Interviewer: What is the target, and where does the binder sit?

Designer: It is a bacterial protein containing a DUF3795 domain. The site is mostly helical, with acidic side chains around a patch of aromatic residues and cysteines.

Interviewer: We start with a 94-residue minibinder.

The target is: MMDKIAYCGFDCTKCPLYLLSKGNLDKVERERITVKLLEEYKELKREDLYCEGCKSNGKLFPYCNDCYIRKCCEAKGINNCSECAEFPCQELKDIFSKFPEGLENLKNFKLKNKR

The starting binder is: SVEELSPEEREVYERAMRLLREVVEEAPSLSEREVRRRIREVMRRVKPDLESVREPREVRRAVMLELREEGERASPSAASVYNQMLFMMIFILN

Predicted complex (target, then binder):
């Protein structure tokens, strides 16, 4: 199901925070990912390392509670950026520079959900 | 972590923090898009200084730590701006 594709087209199944929350990881794999994240981002705590996906009704990574892509989609009443007349806007293109597959994910979503 | 920065690194840290705090102070009179534009502008202005120091990652880390600490003490509206800065630094601007 495409509910693992974020508002911005990012594939949550490729996010270490999502994998820590929803992935099928053993204890060794979980610790390895946790240590790597805390080494990279020393301002984070272990309890921050959680995300159930921005399209879920669950808990999000703390900084994603203020994600401007999600807030923009919510304000417009659209399911993701593929439904926006400005697609793909410059703010979304900045996301794509980090996650190049996001554009195709949203295009595929758009084709699949034609009315 | 700020205490571990060289004098040159500390200057860059303090300039970045001063400019980011100005965005927080002005945010109530700005649209959210303008706030994000201002954050990008600050980071663009600071980037050459970051690239000139010995440990740019340590300066960036110090900035992120201070933003989190200030955000935890801030009003809910200001905390949202700090969180947007942290979101952008992790996912957009690194």
């Amino acid at each position: 199901m495409m509910d693992k594709i974020a508002y911005c087209g990012f594939d949550c199944t490729k996010c270490p925070l999502y994998l820590l929350s929803k992935g099928n990881l053993d204890k060794v794999e979980r610790e390895r990912i946790t240590v790597k994240l805390l080494e990279e981002y020393k301002e984070l705590k272990r309890e921050d390392l959680y995300c159930e996906g921005c399209k879920s009704n669950g808990k999000l990574f703390p900084y994603c509670n203020d994600c401007y892509i999600r807030k923009c989609c919510e304000a417009k009443g659209i399911n993701n950026c593929s439904e926006c007349a400005e697609f793909p806007c410059q703010e979304l293109k900045d996301i794509f520079s980090k996650f190049p597959e996001g554009l195709e994910n949203l295009k595929n979503f758009k084709l699949k959900n034609k009315r | 972590s700020v205490e571990e920065l060289s004098p040159e690194e500390r200057e860059v840290y303090e300039r970045a923090m001063r400019l980011l705090r100005e965005v927080v102070e002005e945010a109530p009179s700005l649209s959210e898009r303008e706030v994000r534009r201002r954050i990008r502008e600050v980071m663009r202005r600071v980037k050459p200084d970051l690239e000139s120091v010995r440990e740019p990652r340590e300066v960036r880390r110090a900035v992120m730590l201070e933003l989190r600490e200030e955000g935890e003490r801030a009003s809910p509206s200001a905390a949202s701006v700090y969180n947007q800065m942290l979101f952008m630094m992790i996912f957009i601007l690194n």

How are changes to the binder judged?

Designer: Each variant is compared with the current lead. All structures and outcomes are computed, not measured.

Interviewer: What about phenylalanine 87 to methionine with isoleucine 90 to alanine?

Designer: Both sit in helix 4. Phe87 packs against target Tyr63, Cys64, Cys67 and Tyr68, and Ile90 against Tyr41, Phe61 and Tyr63. The variant ranks about the same. Met87 loses Tyr68 and Ala90 only grazes Tyr41, but new polar contacts elsewhere may compensate.

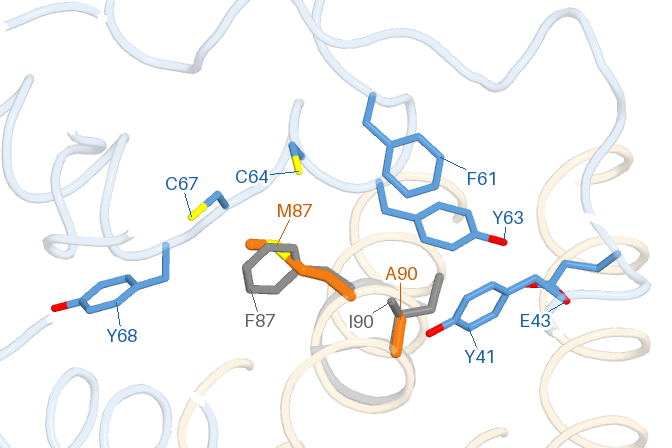
Phenylalanine 87 to methionine and isoleucine 90 to alanine near target Tyr41 and Tyr63, with old side chains gray, new ones orange and target residues blue. Only one of the repeated predictions is pictured each time, with dashes for its possible hydrogen bonds; the text goes by what most predictions agree on, which may be fewer bonds.

Interviewer: And arginine 57 to tyrosine, in helix 3?

Designer: Arg57 forms a salt bridge with target Glu40. The calculation shows no real preference. Tyrosine hydrogen-bonds to that residue's backbone instead, so the charge seems dispensable.

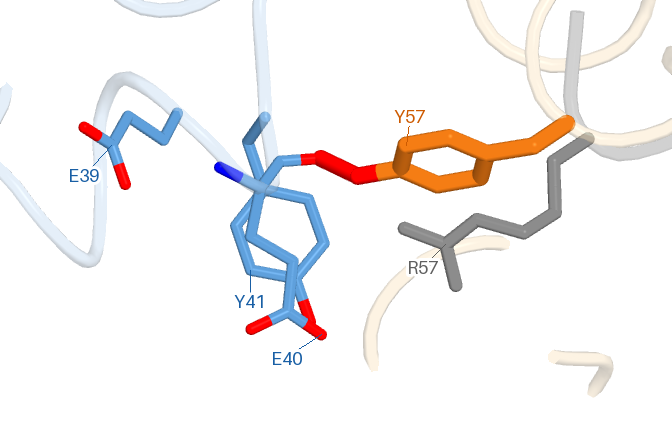
Arginine 57 to tyrosine, beside target Glu40.

Interviewer: Arginine 68 to leucine?

Designer: This helix 3 arginine lies against target Glu43, hydrogen-bonds to its backbone and pairs with Asp48. The predicted loss is large, and no reliable pose emerges. Leucine offers neither charge nor side-chain hydrogen bonds, which this acidic spot probably needs.

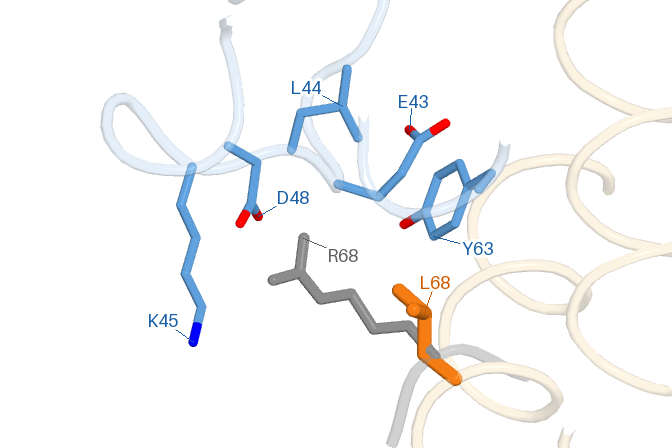
Arginine 68 to leucine, near target Glu43 and Asp48.

Interviewer: Suppose arginine 57 to tyrosine comes with leucine 86 to phenylalanine and phenylalanine 91 to leucine?

Designer: Arg57 pairs with target Glu40, while in helix 4 Leu86 touches Tyr63 and Phe91 touches Phe61 and Cys64. This ranks far worse, with an uncertain placement. Tyr57 is neutral alone, so suspicion falls on the helix 4 changes or the combination.

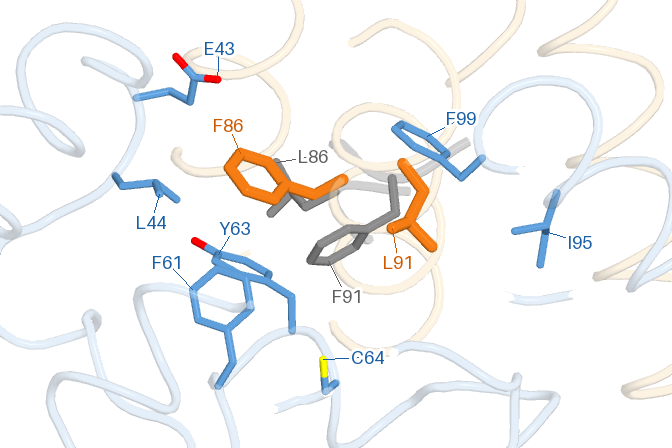
Phenylalanine 91 to leucine and leucine 86 to phenylalanine, near target Phe61 and Tyr63.

Interviewer: What does arginine 60 to lysine do?

Designer: Arg60, in helix 3, only brushes target Glu40 and Tyr41. The score is essentially level. Lysine makes no lasting contact, but there is probably little to lose.

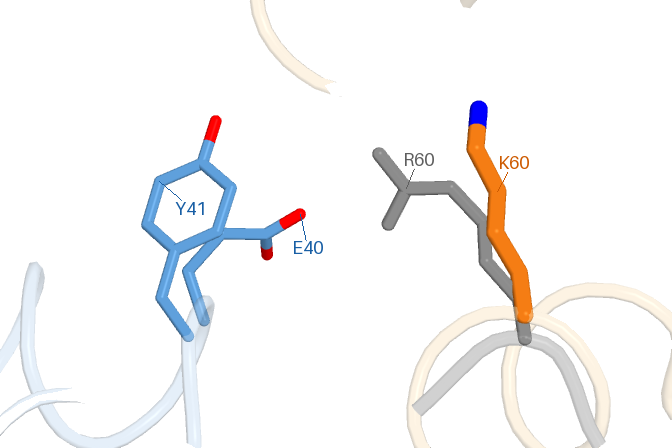
Arginine 60 to lysine, near target Glu40 and Tyr41.

Interviewer: How about arginine 68 to asparagine, glutamine 84 to tryptophan and phenylalanine 87 to valine?

Designer: Arg68 holds target Glu43 and Asp48, Gln84 skims Asp66, and Phe87 covers the patch around Cys64. The calculation strongly disfavors the set and cannot place it confidently. Losing Arg68 could suffice, though the others may contribute.

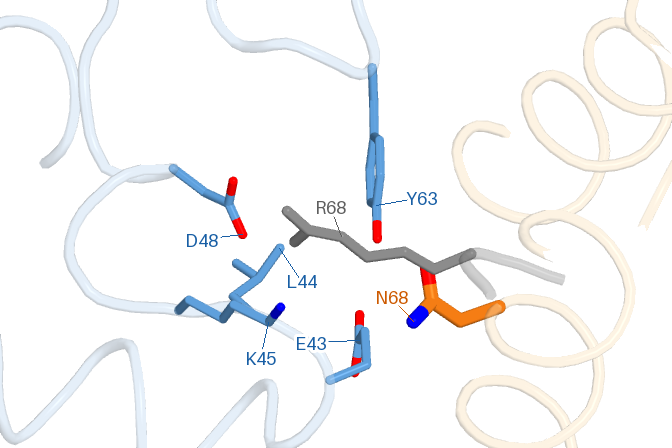
Arginine 68 to asparagine, near target Glu43 and Asp48.

Interviewer: Methionine 64 to arginine, phenylalanine 87 to isoleucine and phenylalanine 91 to tryptophan?

Designer: Met64, in helix 3, rests on target Glu43, and the phenylalanines flank Cys64. Predicted binding hardly moves. Arg64 pairs with Glu40 and Glu43, Ile87 keeps only Tyr63, and Trp91 shifts to Phe10, Ile95 and Lys98. New salt bridges may offset the lost packing.

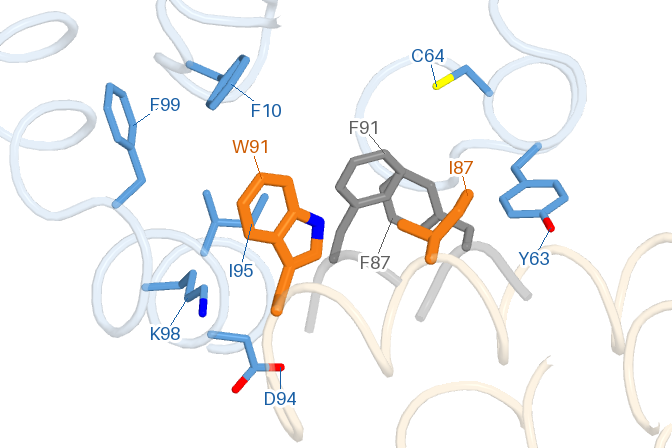
Phenylalanine 91 to tryptophan and phenylalanine 87 to isoleucine, near target Tyr63, Ile95 and Lys98.

Interviewer: Lysine 47 to glutamate, in helix 2?

Designer: Lys47 has no stable contact with the target. The ranking is about unchanged. Glutamate has none either, which likely explains why reversing the charge matters so little.

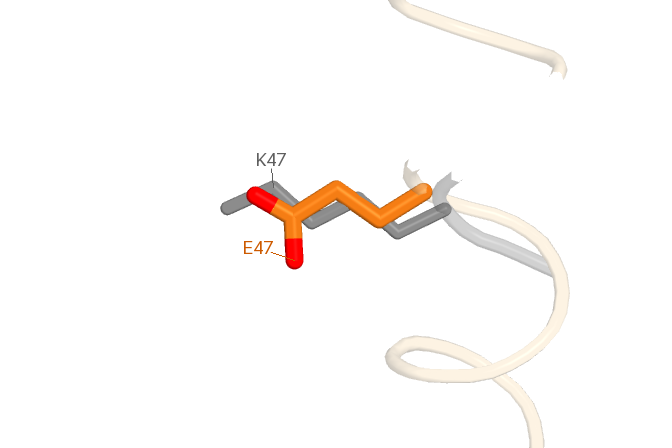
Lysine 47 to glutamate, with no target residue close enough to draw.

Interviewer: And isoleucine 92 to leucine?

Designer: Ile92, at the end of helix 4, packs against target Asp94 and Ile95. The variant is superior by the score and becomes the current lead. Leu92 keeps only Asp94, but binder Phe87 and Phe91 now reach Ile95, and Arg60 pairs with Glu40. The benefit may come from the helix settling differently.

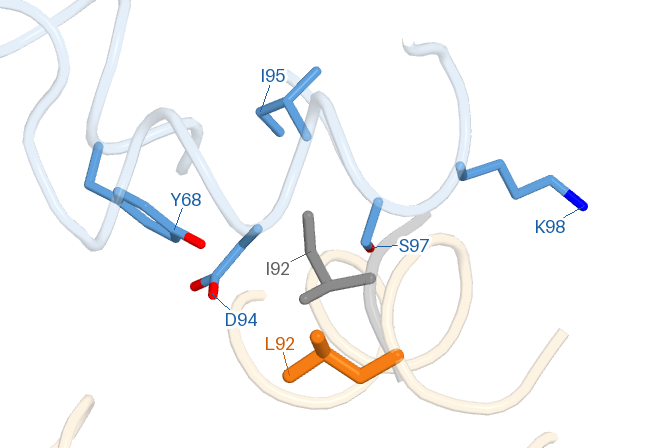
Isoleucine 92 to leucine, near target Asp94 and Ile95.

Interviewer: What of arginine 40 to asparagine, leucine 65 to isoleucine and phenylalanine 87 to tyrosine?

Designer: Arg40, in helix 2, pairs with target Asp94, Leu65 in helix 3 touches Glu43, and Phe87 spans Tyr63 to Ile95. Together the changes are predicted to boost binding, and all are kept. Asn40 hydrogen-bonds to Asp94, Ile65 adds Lys42, and Tyr87 retains Tyr63, Cys64 and Cys67. Binder Arg33 also gains Tyr68 and Glu86. No single change can take the credit.

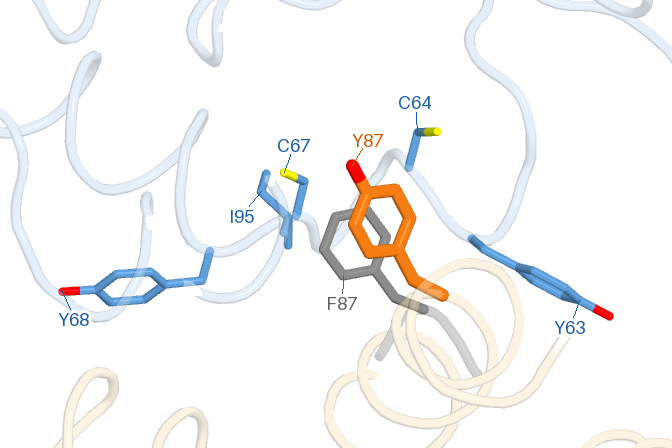
Phenylalanine 87 to tyrosine, near target Tyr63, Cys64 and Cys67.

Interviewer: Serine 80 to arginine with phenylalanine 91 to leucine?

Designer: Ser80, in helix 4, hydrogen-bonds to target Asp66, and Phe91 now lies against Lys98 and Phe99. This is a predicted gain, and both join the current lead. Arg80 packs on Asp66 despite the like charge of nearby Lys71, Leu91 meets Ile95 and Lys98, and binder Gln84 bonds to the Asp66 backbone. A snugger fit of helix 4 is plausible.

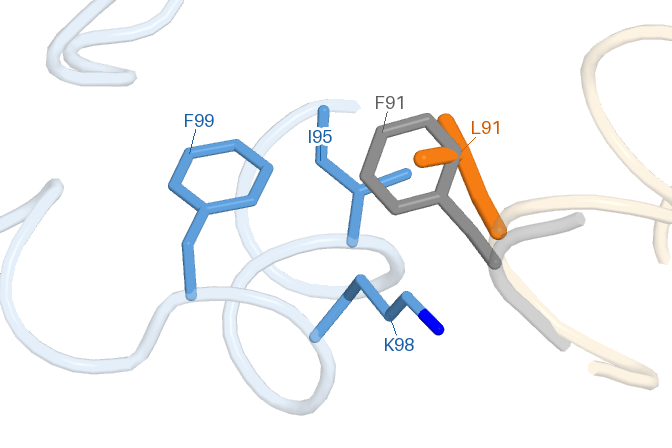
Phenylalanine 91 to leucine, near target Ile95, Lys98 and Phe99.

Interviewer: Glutamate 32 to alanine with leucine 86 to alanine?

Designer: Glu32, in helix 2, touches target Tyr68 and pairs with Lys71, while Leu86 touches Tyr63. The variant scores about level. Each alanine still reaches its tyrosine, so the longer side chains seem optional.

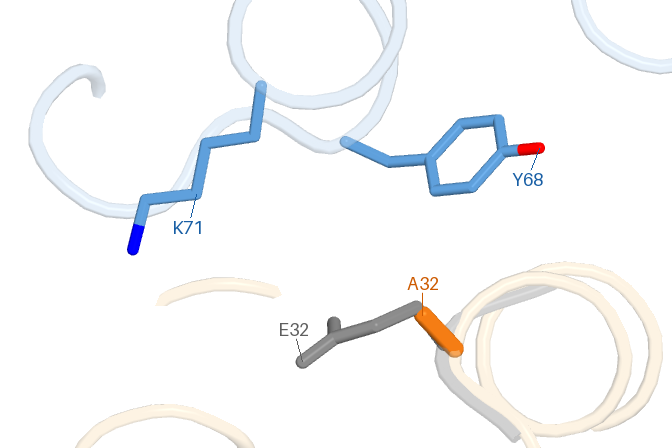
Glutamate 32 to alanine, near target Tyr68 and Lys71.

Interviewer: What about asparagine 40 to arginine, arginine 80 to serine and tyrosine 87 to phenylalanine?

Designer: These residues contact target Asp94, Asp66 and the Cys64 and Cys67 pair, respectively. Restoring the originals ranks worse. Arg40 pairs with Glu91 and Asp94, and Ser80 bonds to Asp66, but Phe87 leaves the cysteines for Ile95. Binder Arg37 also loses Glu91, and Gln84 its backbone bond. Those losses may outweigh the added contacts.

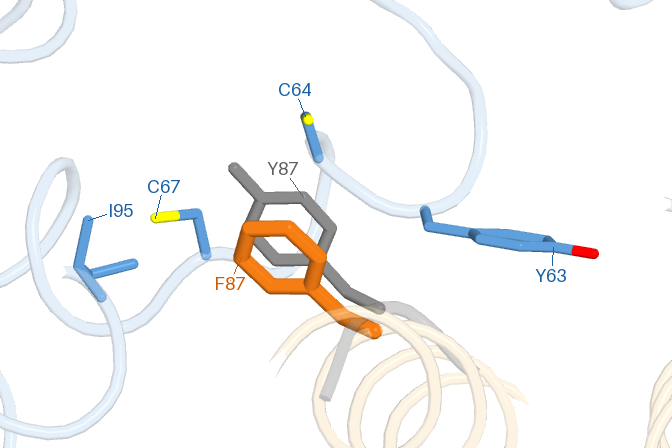
Tyrosine 87 to phenylalanine, near target Cys64, Cys67 and Ile95.

Interviewer: Arginine 33 to asparagine?

Designer: Arg33, in helix 2, packs against target Tyr68 and forms salt bridges with Glu86 and Glu91. The change is predicted to diminish binding sharply. Asparagine scarcely reaches Tyr68, and neighboring Glu32 and Arg36 lose contacts too. Arginine's length and charge probably anchor this helix.

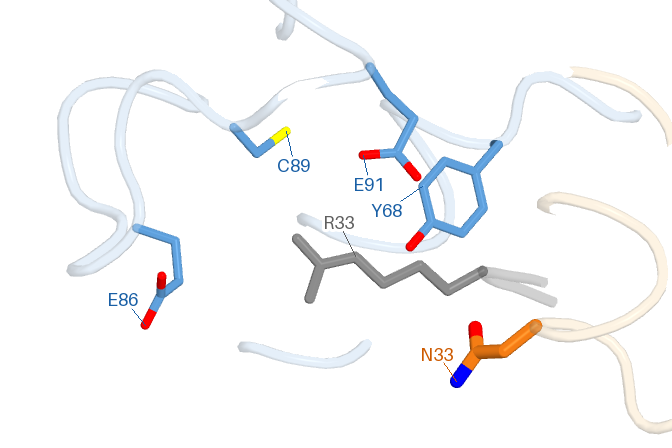
Arginine 33 to asparagine, near target Tyr68, Glu86 and Glu91.

Interviewer: Tyrosine 87 to histidine, isoleucine 90 to lysine and leucine 91 to glutamate?

Designer: Tyr87 covers target Cys64 and Cys67, Ile90 meets Tyr41, Phe61 and Tyr63, and Leu91 meets Ile95 and Lys98. The result is far inferior by the score, without a dependable pose. Burying charges against this largely nonpolar surface is a likely cost.

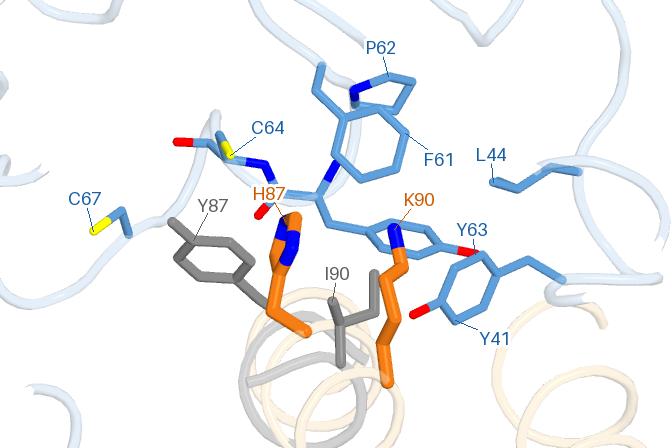
Isoleucine 90 to lysine and tyrosine 87 to histidine, laid onto the earlier pose near target Phe61, Tyr63 and Cys64.

Interviewer: Arginine 37 to lysine, methionine 64 to tyrosine and leucine 92 to glutamate?

Designer: Arg37, in helix 2, pairs with target Glu91, Met64 packs against Tyr41 and Glu43, and Leu92 now just grazes Asp94. The calculation heavily disfavors this variant. It yields no trustworthy pose, so contacts cannot identify the cause.

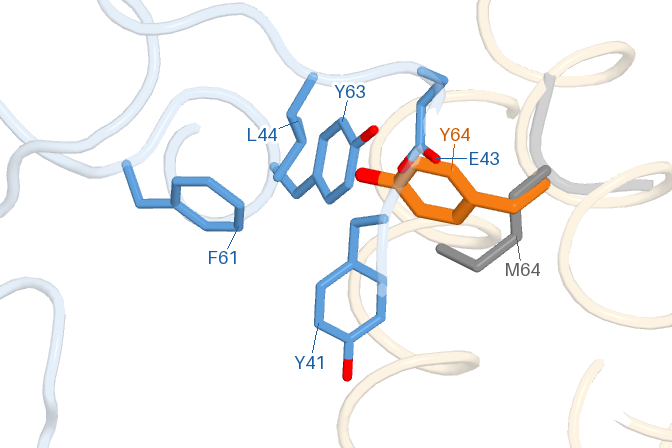
Methionine 64 to tyrosine, laid onto the earlier pose near target Tyr41 and Glu43.

Interviewer: Arginine 61 to alanine, isoleucine 65 to leucine and leucine 91 to isoleucine?

Designer: Arg61, in helix 3, engages target Glu39, Glu40 and Lys42. Ile65 touches Lys42 and Glu43, and Leu91 touches Ile95 and Lys98. There is no clear predicted gain or loss. Ala61 gives up the polar contacts, Leu65 keeps Glu43, and Ile91 keeps both partners. Binder Arg57 and Arg60 may be enough for Glu40.

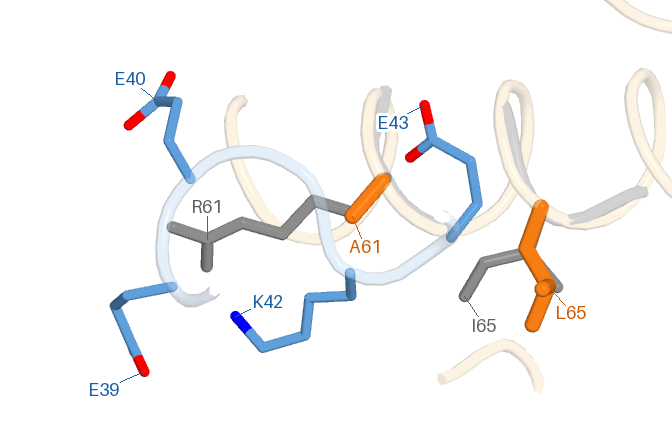
Arginine 61 to alanine and isoleucine 65 to leucine, near target Glu40, Lys42 and Glu43.

Interviewer: And leucine 92 to glutamate alone?

Designer: Leu92 makes only glancing contact with target Asp94. The variant ranks worse. Glu92 bonds to Lys98 through its backbone, but its negative charge may sit poorly near Asp94.

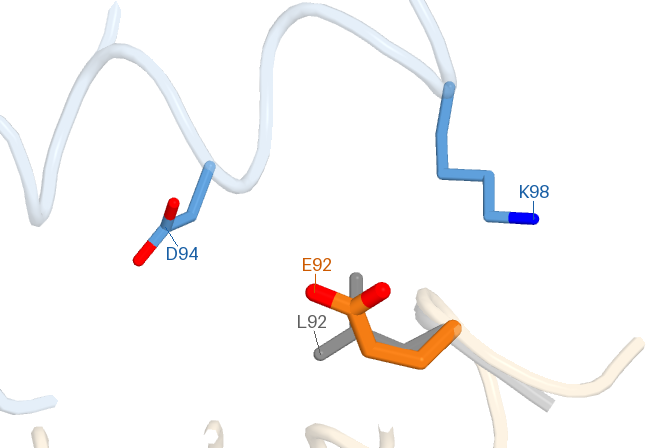
Leucine 92 to glutamate, near target Asp94 and Lys98.

Interviewer: Which design comes out best overall?

Designer: The current lead, carrying Asn40, Ile65, Arg80, Tyr87, Leu91 and Leu92. It ranks far better than the start, with a confidently predicted interface.

Its sequence is: SVEELSPEEREVYERAMRLLREVVEEAPSLSEREVRRRINEVMRRVKPDLESVREPREVRRAVMIELREEGERASPSAARVYNQMLYMMILLLN

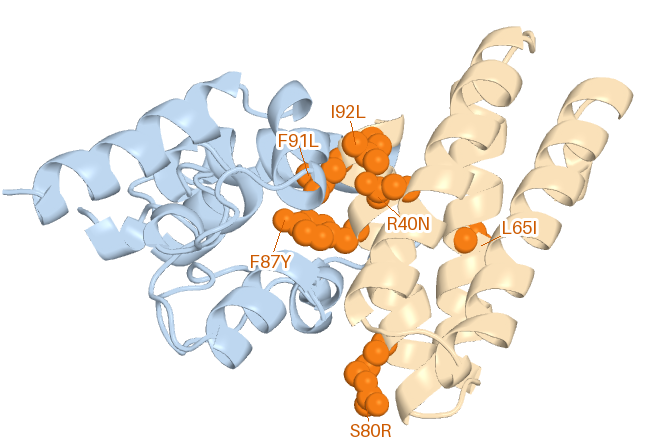
The final complex, with the target pale blue, the binder pale orange and side chains that differ from the start as orange spheres.

Interviewer: So what does this target want from a binder?

Designer: The predictions favor long, positive side chains at two binder positions: Arg33 against target Tyr68, Glu86 and Glu91, and Arg68 against Glu43 and Asp48. Between these anchors, they favor uncharged packing from helix 4, with Tyr87 on the cysteines, Ile90 on the aromatic patch, leucine or isoleucine at 91 against Ile95, and leucine at 92. Asn40, Ile65, Arg80 and Tyr87 are supported only in combinations. Binder positions 32, 47, 57, 60 and 61 look tolerant, and 86 accepts alanine. The calculations argue against shorter, neutral replacements for either anchor, glutamate at 92, and making positions 87, 90 and 91 polar or charged together.